# Edits to a minibinder against a Streptomyces carrier domain-containing protein

Target, a carrier domain-containing protein from Streptomyces: MTPPQSLDDDAGDIMATQLAQAWHMTFGTPPDESSNFYEAGGQSIDAARMASAAAQSLPQVEDLDAHLMTSLLNEERWADVVRSGREFIAQSPRDPDLGTAG

Starting binder, 92 residues: SSEEEEAAAAAAIAERIIELIEIIERFVKYNGIKIDPRKIENAREAAEAGELLEALDLLEEIVEEVVKKTKKPKPVKKIFFKDIKELREEAQ

Structure prediction before any mutation:
Amino acid sequence: MTPPQSLDDDAGDIMATQLAQAWHMTFGTPPDESSNFYEAGGQSIDAARMASAAAQSLPQVEDLDAHLMTSLLNEERWADVVRSGREFIAQSPRDPDLGTAG
Amino acid sequence: SSEEEEAAAAAAIAERIIELIEIIERFVKYNGIKIDPRKIENAREAAEAGELLEALDLLEEIVEEVVKKTKKPKPVKKIFFKDIKELREEAQ
Repeated sequence: MTPPQSLDDDAGDIMATQLAQAWHMTFGTPPDESSNFYEAGGQSIDAARMASAAAQSLPQVEDLDAHLMTSLLNEERWADVVRSGREFIAQSPRDPDLGTAG
Repeated sequence: SSEEEEAAAAAAIAERIIELIEIIERFVKYNGIKIDPRKIENAREAAEAGELLEALDLLEEIVEEVVKKTKKPKPVKKIFFKDIKELREEAQ
């Protein structure tokens, strides 16, 4: 009996990777832990597009796009955006047997 | 610039204003912030009519209310007012 902790870690890793790729496409450079969305020149449409792009890989996580958009707008550091996204995914209700396959 | 270039630029700005309205709608919905939908509709109608400065004035009023009602007002204020300021500069 393997607990589904690794499934939440995988979803968090997917979210972080996709959001970092969206950041790179948006700003021309990858984020580091201290990257700040406003200081990088982010506009609210950038936050919406980046959040939507990352959330597309995890359609089973309801409201992930709205959460990530809000985090990009609110958090001062990339590390905090990622941490907030991972916490949101971990708190999302799911059955371990249904989390990835249906 | 030519009249065609000016019309295309205005239409592009209107589209960006409408996108900002949609972003604000998503933000307030997710964060449980109550905004009069009539105010939002008026801003959208102005943008659709090509009344860019009027739409931005209405949006600024909406953003002031959002900032007053949001949990973390400073980052929200900085980004949304920056969005409006940049659009206003392009529209003028």

The site comprised two stretches of the target, roughly N36 to R49 and D63 to E76. Binder helix 1 lay against target residues including I45, A48, M69 and T70, while helix 4 met target F37, Y38, Q43, S44 and L73. All structures and binding outcomes described here were computed, not measured. Each candidate was made from the template, meaning the best design up to that point, and compared with it.

Candidate 1. The binder carrying E to D at position 19 and Y to H at position 30 outperformed the template in predicted binding. In helix 1, the shorter D19 lost a salt bridge to target R49 and only grazed I45. H30 kept the hydrogen bond to target H67 and traded contact with D63 for F88. Binder F27 and F80 also gained contacts with target N74 and L73, respectively. Neither edit was tested alone, and both were carried forward.

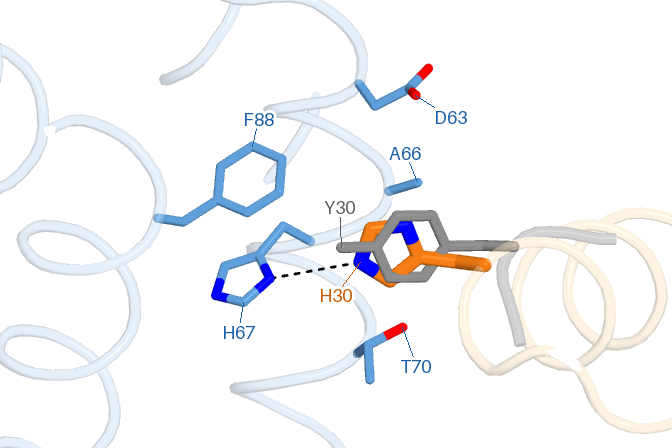
Y to H at position 30 beside target D63, H67 and F88, with the old side chain gray, the new one orange and target residues blue. The close-ups each come from a single predicted structure, whose polar contacts are dashed; the description keeps to bonds found in a majority of the models.

Candidate 2. F to L at position 27 was expected to weaken the complex greatly. The ring, on helix 1, had rested against target T70, L73 and N74, whereas leucine only brushed M69, T70 and L73. Binder H30 and F80 lost contacts too. Leucine is also hydrophobic, so the missing property was probably the ring's size or flat shape.

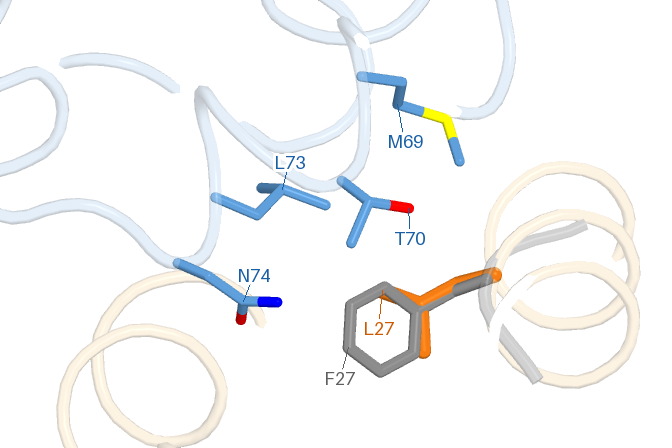
F to L at position 27, with target M69, T70, L73 and N74.

Candidate 3. With K to R at position 82, modelled recognition of the target improved over the template. The lysine, on helix 4, had hydrogen-bonded to the backbone of target G41. Arginine bonded to the backbones of target Y38 and G42 and lay against Y38 and G41. Its broad guanidinium group probably bridged these backbone oxygens better than an amine could. The edit entered the template.

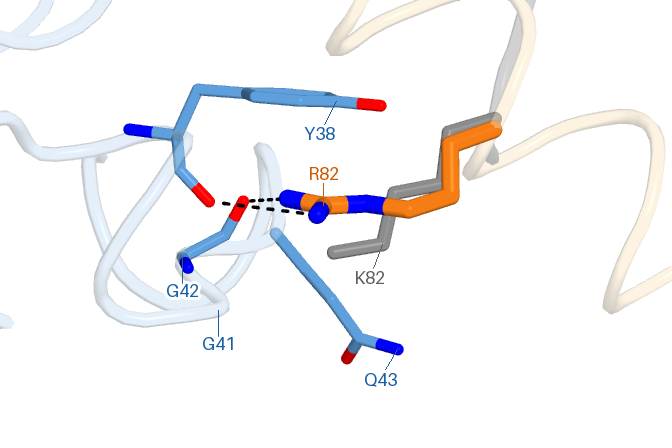
K to R at position 82, with target Y38, G41, G42 and Q43.

Candidate 4. R to H at position 26, with F to L at position 27, appeared to compromise predicted binding severely. In helix 1, H26 still met target M69 but lacked arginine's salt bridge to D65, and L27 again made only glancing contact. The leucine had caused a large loss alone, so the histidine's effect remained unclear.

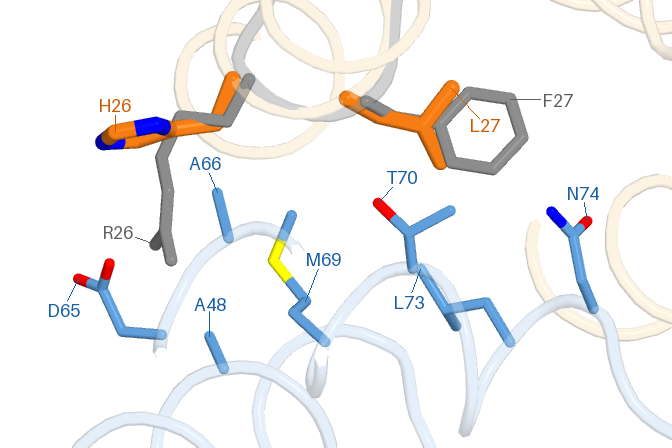
R to H at position 26 and F to L at position 27, with target D65, M69, T70 and L73.

Candidate 5. The result for S in place of D at position 83 was that computed binding deteriorated sharply. The aspartate, on helix 4, had hydrogen-bonded to the side chain and backbone of target S44. Serine did the same and also bonded to target Q43, so the contacts did not explain the loss. A negative charge may matter here, since target S44 begins a helix, where exposed backbone NH groups favor a carboxylate.

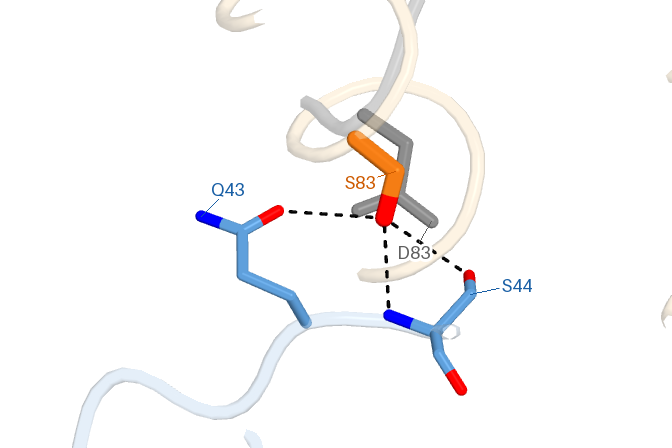
D to S at position 83, with target Q43 and S44.

Candidate 6. After I to R at position 79, predicted binding moved far downward. The isoleucine, on helix 4, had nestled among target F37, Y38, Q43, S44 and L73, and arginine lost Q43 and S44. A long, charged side chain probably suited this partly hydrophobic pocket poorly.

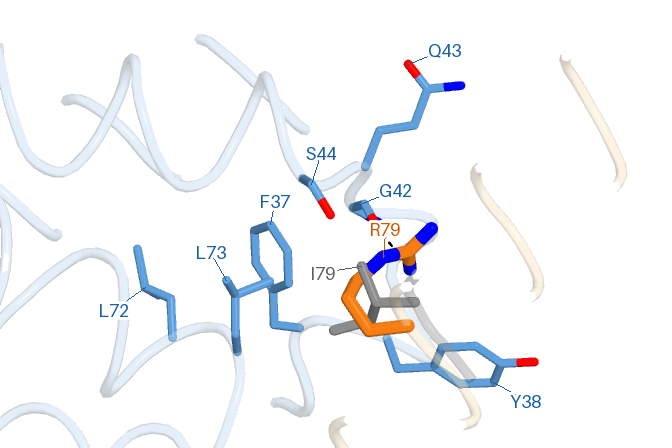
I to R at position 79, with target F37, Y38, Q43, S44 and L73.

Candidate 7. The binder carrying F to M at position 27 and I to S at position 79 fell far short of the template in modelled binding. M27 only skimmed target M69 and T70, and the small, polar S79 lost target F37 and scarcely reached the rest of its pocket. Both hydrophobic contacts loosened together, so their shares of the loss could not be separated.

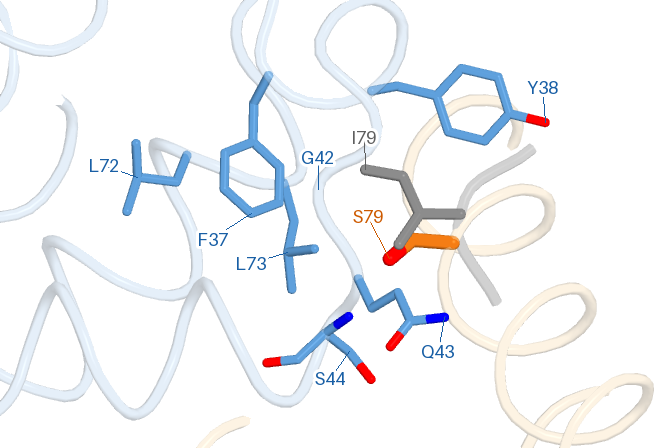
I to S at position 79, with target F37, Y38, S44 and L73.

Candidate 8. R to H at position 82 was expected to make the complex much weaker. Histidine stayed against target Y38 but lost the hydrogen bonds to the Y38 and G42 backbones, probably because it was too short to reach them.

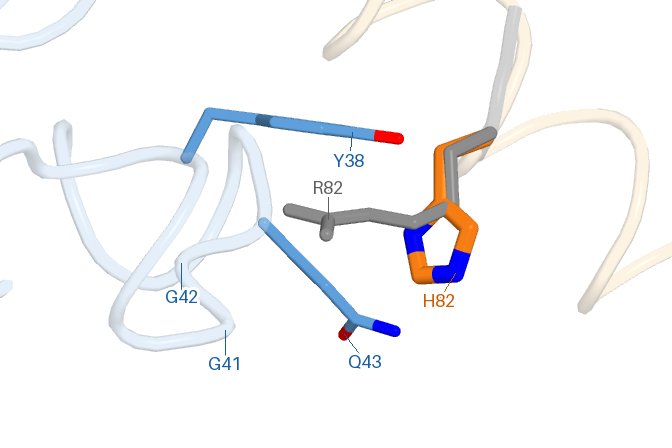
R to H at position 82, with target Y38, G41 and G42.

Candidate 9. With R to D at position 26 and I to V at position 79, predicted recognition was poorer than in the template. V79 kept all of isoleucine's partners, whereas D26 lost the salt bridge to target D65 and most contact with M69. Repulsion between the aspartates was plausible, but a looser fit by valine could not be excluded.

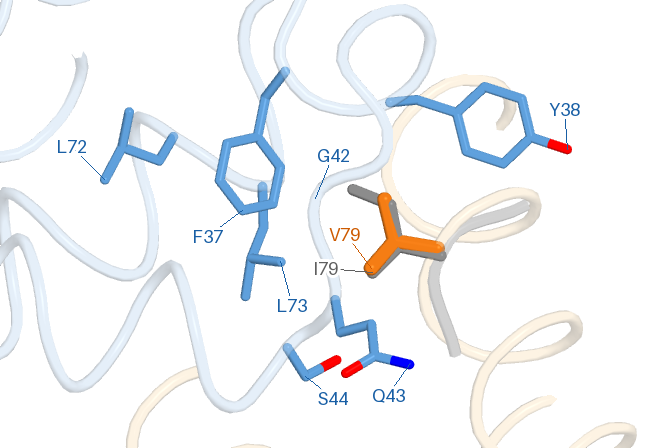
I to V at position 79, with target F37, Y38, S44 and L73.

Candidate 10. P to Q at position 75 appeared to boost computed binding. The proline, early in helix 4, had rested against target N74 and E76. Glutamine hydrogen-bonded to target N36 and the backbones of L72, L73 and E75, and lay against Y38 and L73. Nearby, binder K74 gained a salt bridge to target E76, and binder V76 met target L73. The amide probably satisfied polar groups that proline's ring could not. The edit was kept.

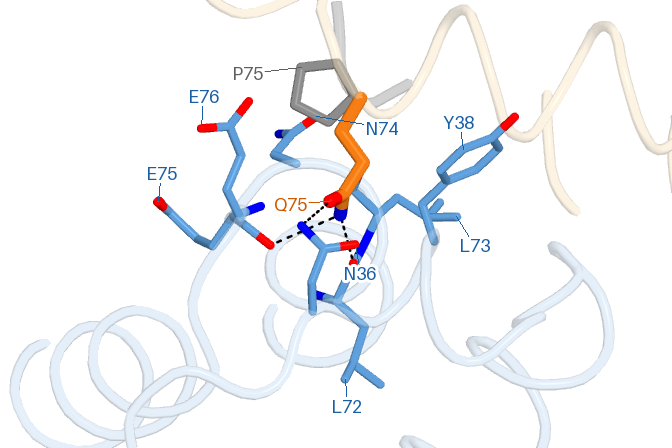
P to Q at position 75, with target N36, Y38 and L72 to E76.

Candidate 11. For D to E at position 19 with K to R at position 78, the finding was that predicted binding held roughly steady. E19 touched target I45 more lightly than D19 did in the template, and R78, on helix 4, lay against target Y38 as lysine had. Both edits conserved charge, and neither was kept.

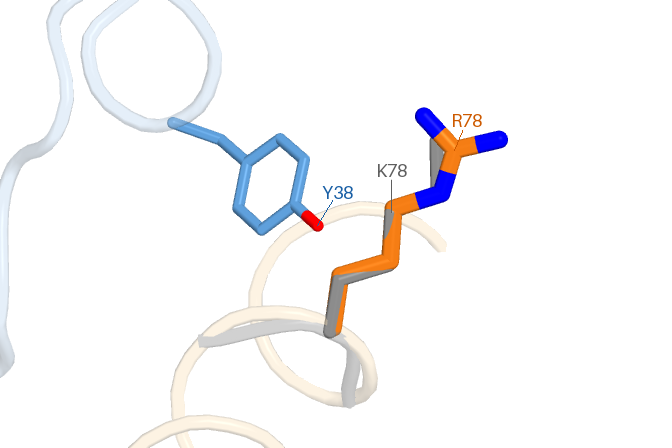
K to R at position 78, with target Y38.

Candidate 12. After E to N at position 22 and I to V at position 23, modelled binding moved neither clearly up nor down. In helix 1, position 22 had no lasting target contact in either form. The smaller V23 kept target S44 and M69 but lost I45 and A48, suggesting some tolerance there. The template stayed as it was.

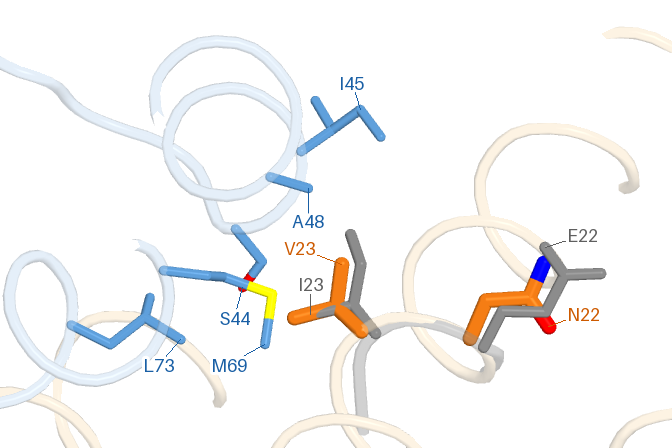
E to N at position 22 and I to V at position 23, with target S44, I45, A48 and M69.

Candidate 13. The binder carrying L to V at position 20 and D to F at position 83 greatly underperformed the template in predicted binding. L20, on helix 1, had grazed target S44, to which binder D83 hydrogen-bonded. The candidate could not be placed reliably on the target, leaving its contacts unknown. Exchanging the carboxylate for a bulky ring was the likelier cause, although this was not isolated.

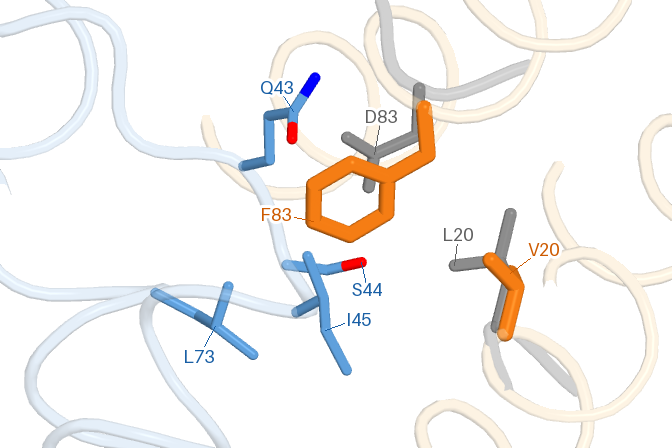
D to F at position 83 and L to V at position 20, laid onto the template's pose, with target Q43, S44, I45 and L73.

Candidate 14. R to V at position 26 was expected to leave the strength of the complex about unchanged. Valine gave up the salt bridge to target D65, kept M69 and added A66. Either the bridge contributed little or the new nonpolar contact offset its loss. The template retained arginine.

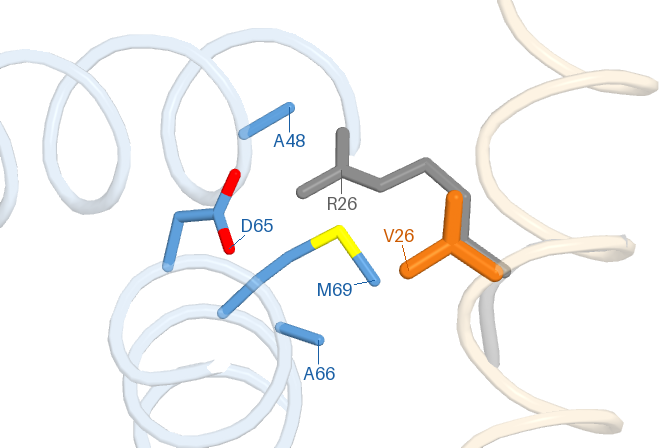
R to V at position 26, with target D65, A66 and M69.

Candidate 15. With E to A at position 6 and G to L at position 50, computed recognition was about equal to the template's. Neither position, in helix 1 and a loop respectively, contacted the target steadily before or after. The edits were not kept.

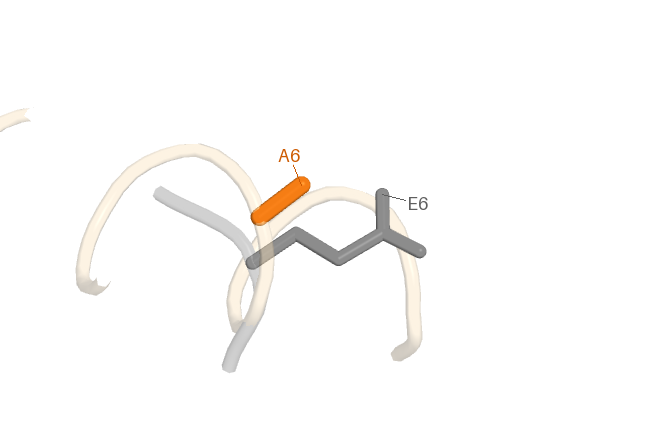
E to A at position 6, with no target residue close enough to be drawn.

Candidate 16. D to E at position 83 appeared neutral for predicted binding. Glutamate preserved the hydrogen bonds to target S44, although binder I79 and F80 lost contact with that residue. Set beside the serine result, this suggested that charge mattered more than exact length. The template retained aspartate.

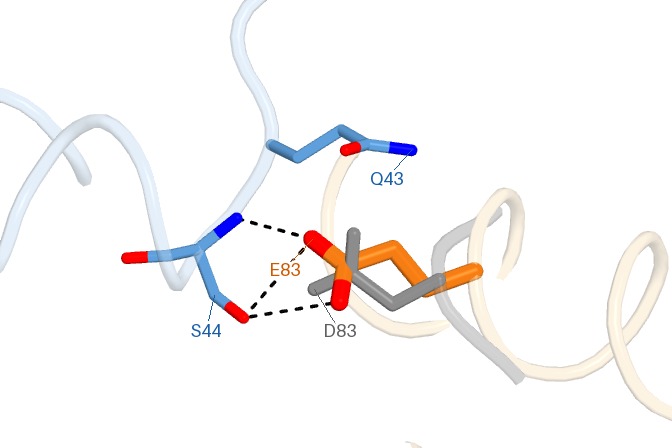
D to E at position 83, with target Q43 and S44.

The best design was candidate 10, which carried E to D at position 19, Y to H at position 30, P to Q at position 75 and K to R at position 82. Its predicted binding was far better than the starting binder's, and its interface was modelled with confidence.

Final binder: SSEEEEAAAAAAIAERIIDLIEIIERFVKHNGIKIDPRKIENAREAAEAGELLEALDLLEEIVEEVVKKTKKPKQVKKIFFRDIKELREEAQ

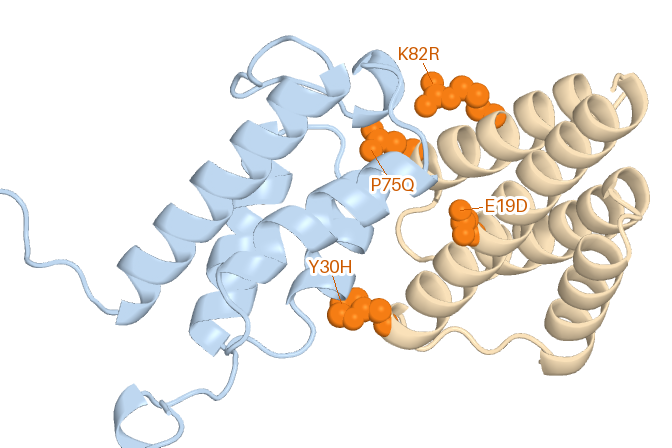
The final complex, with the target pale blue, the binder pale orange and side chains that differ from the start as orange spheres.

Overall, the predictions favored a hydrophobic center, with phenylalanine at binder position 27 against target T70 and L73, and isoleucine at 79 against target F37, Y38 and L73. Around it they favored polar side chains that reached the target's backbone: glutamine at 75, arginine at 82, and aspartate or glutamate at 83. Histidine at 30 and aspartate at 19 were favored as a pair, while positions 23 and 26 tolerated valine. The changes to avoid were leucine at 27, arginine at 79, histidine at 82 and loss of the carboxylate at 83. Methionine at 27, smaller residues at 79 and aspartate at 26 were also suspect, but were tested only alongside other edits.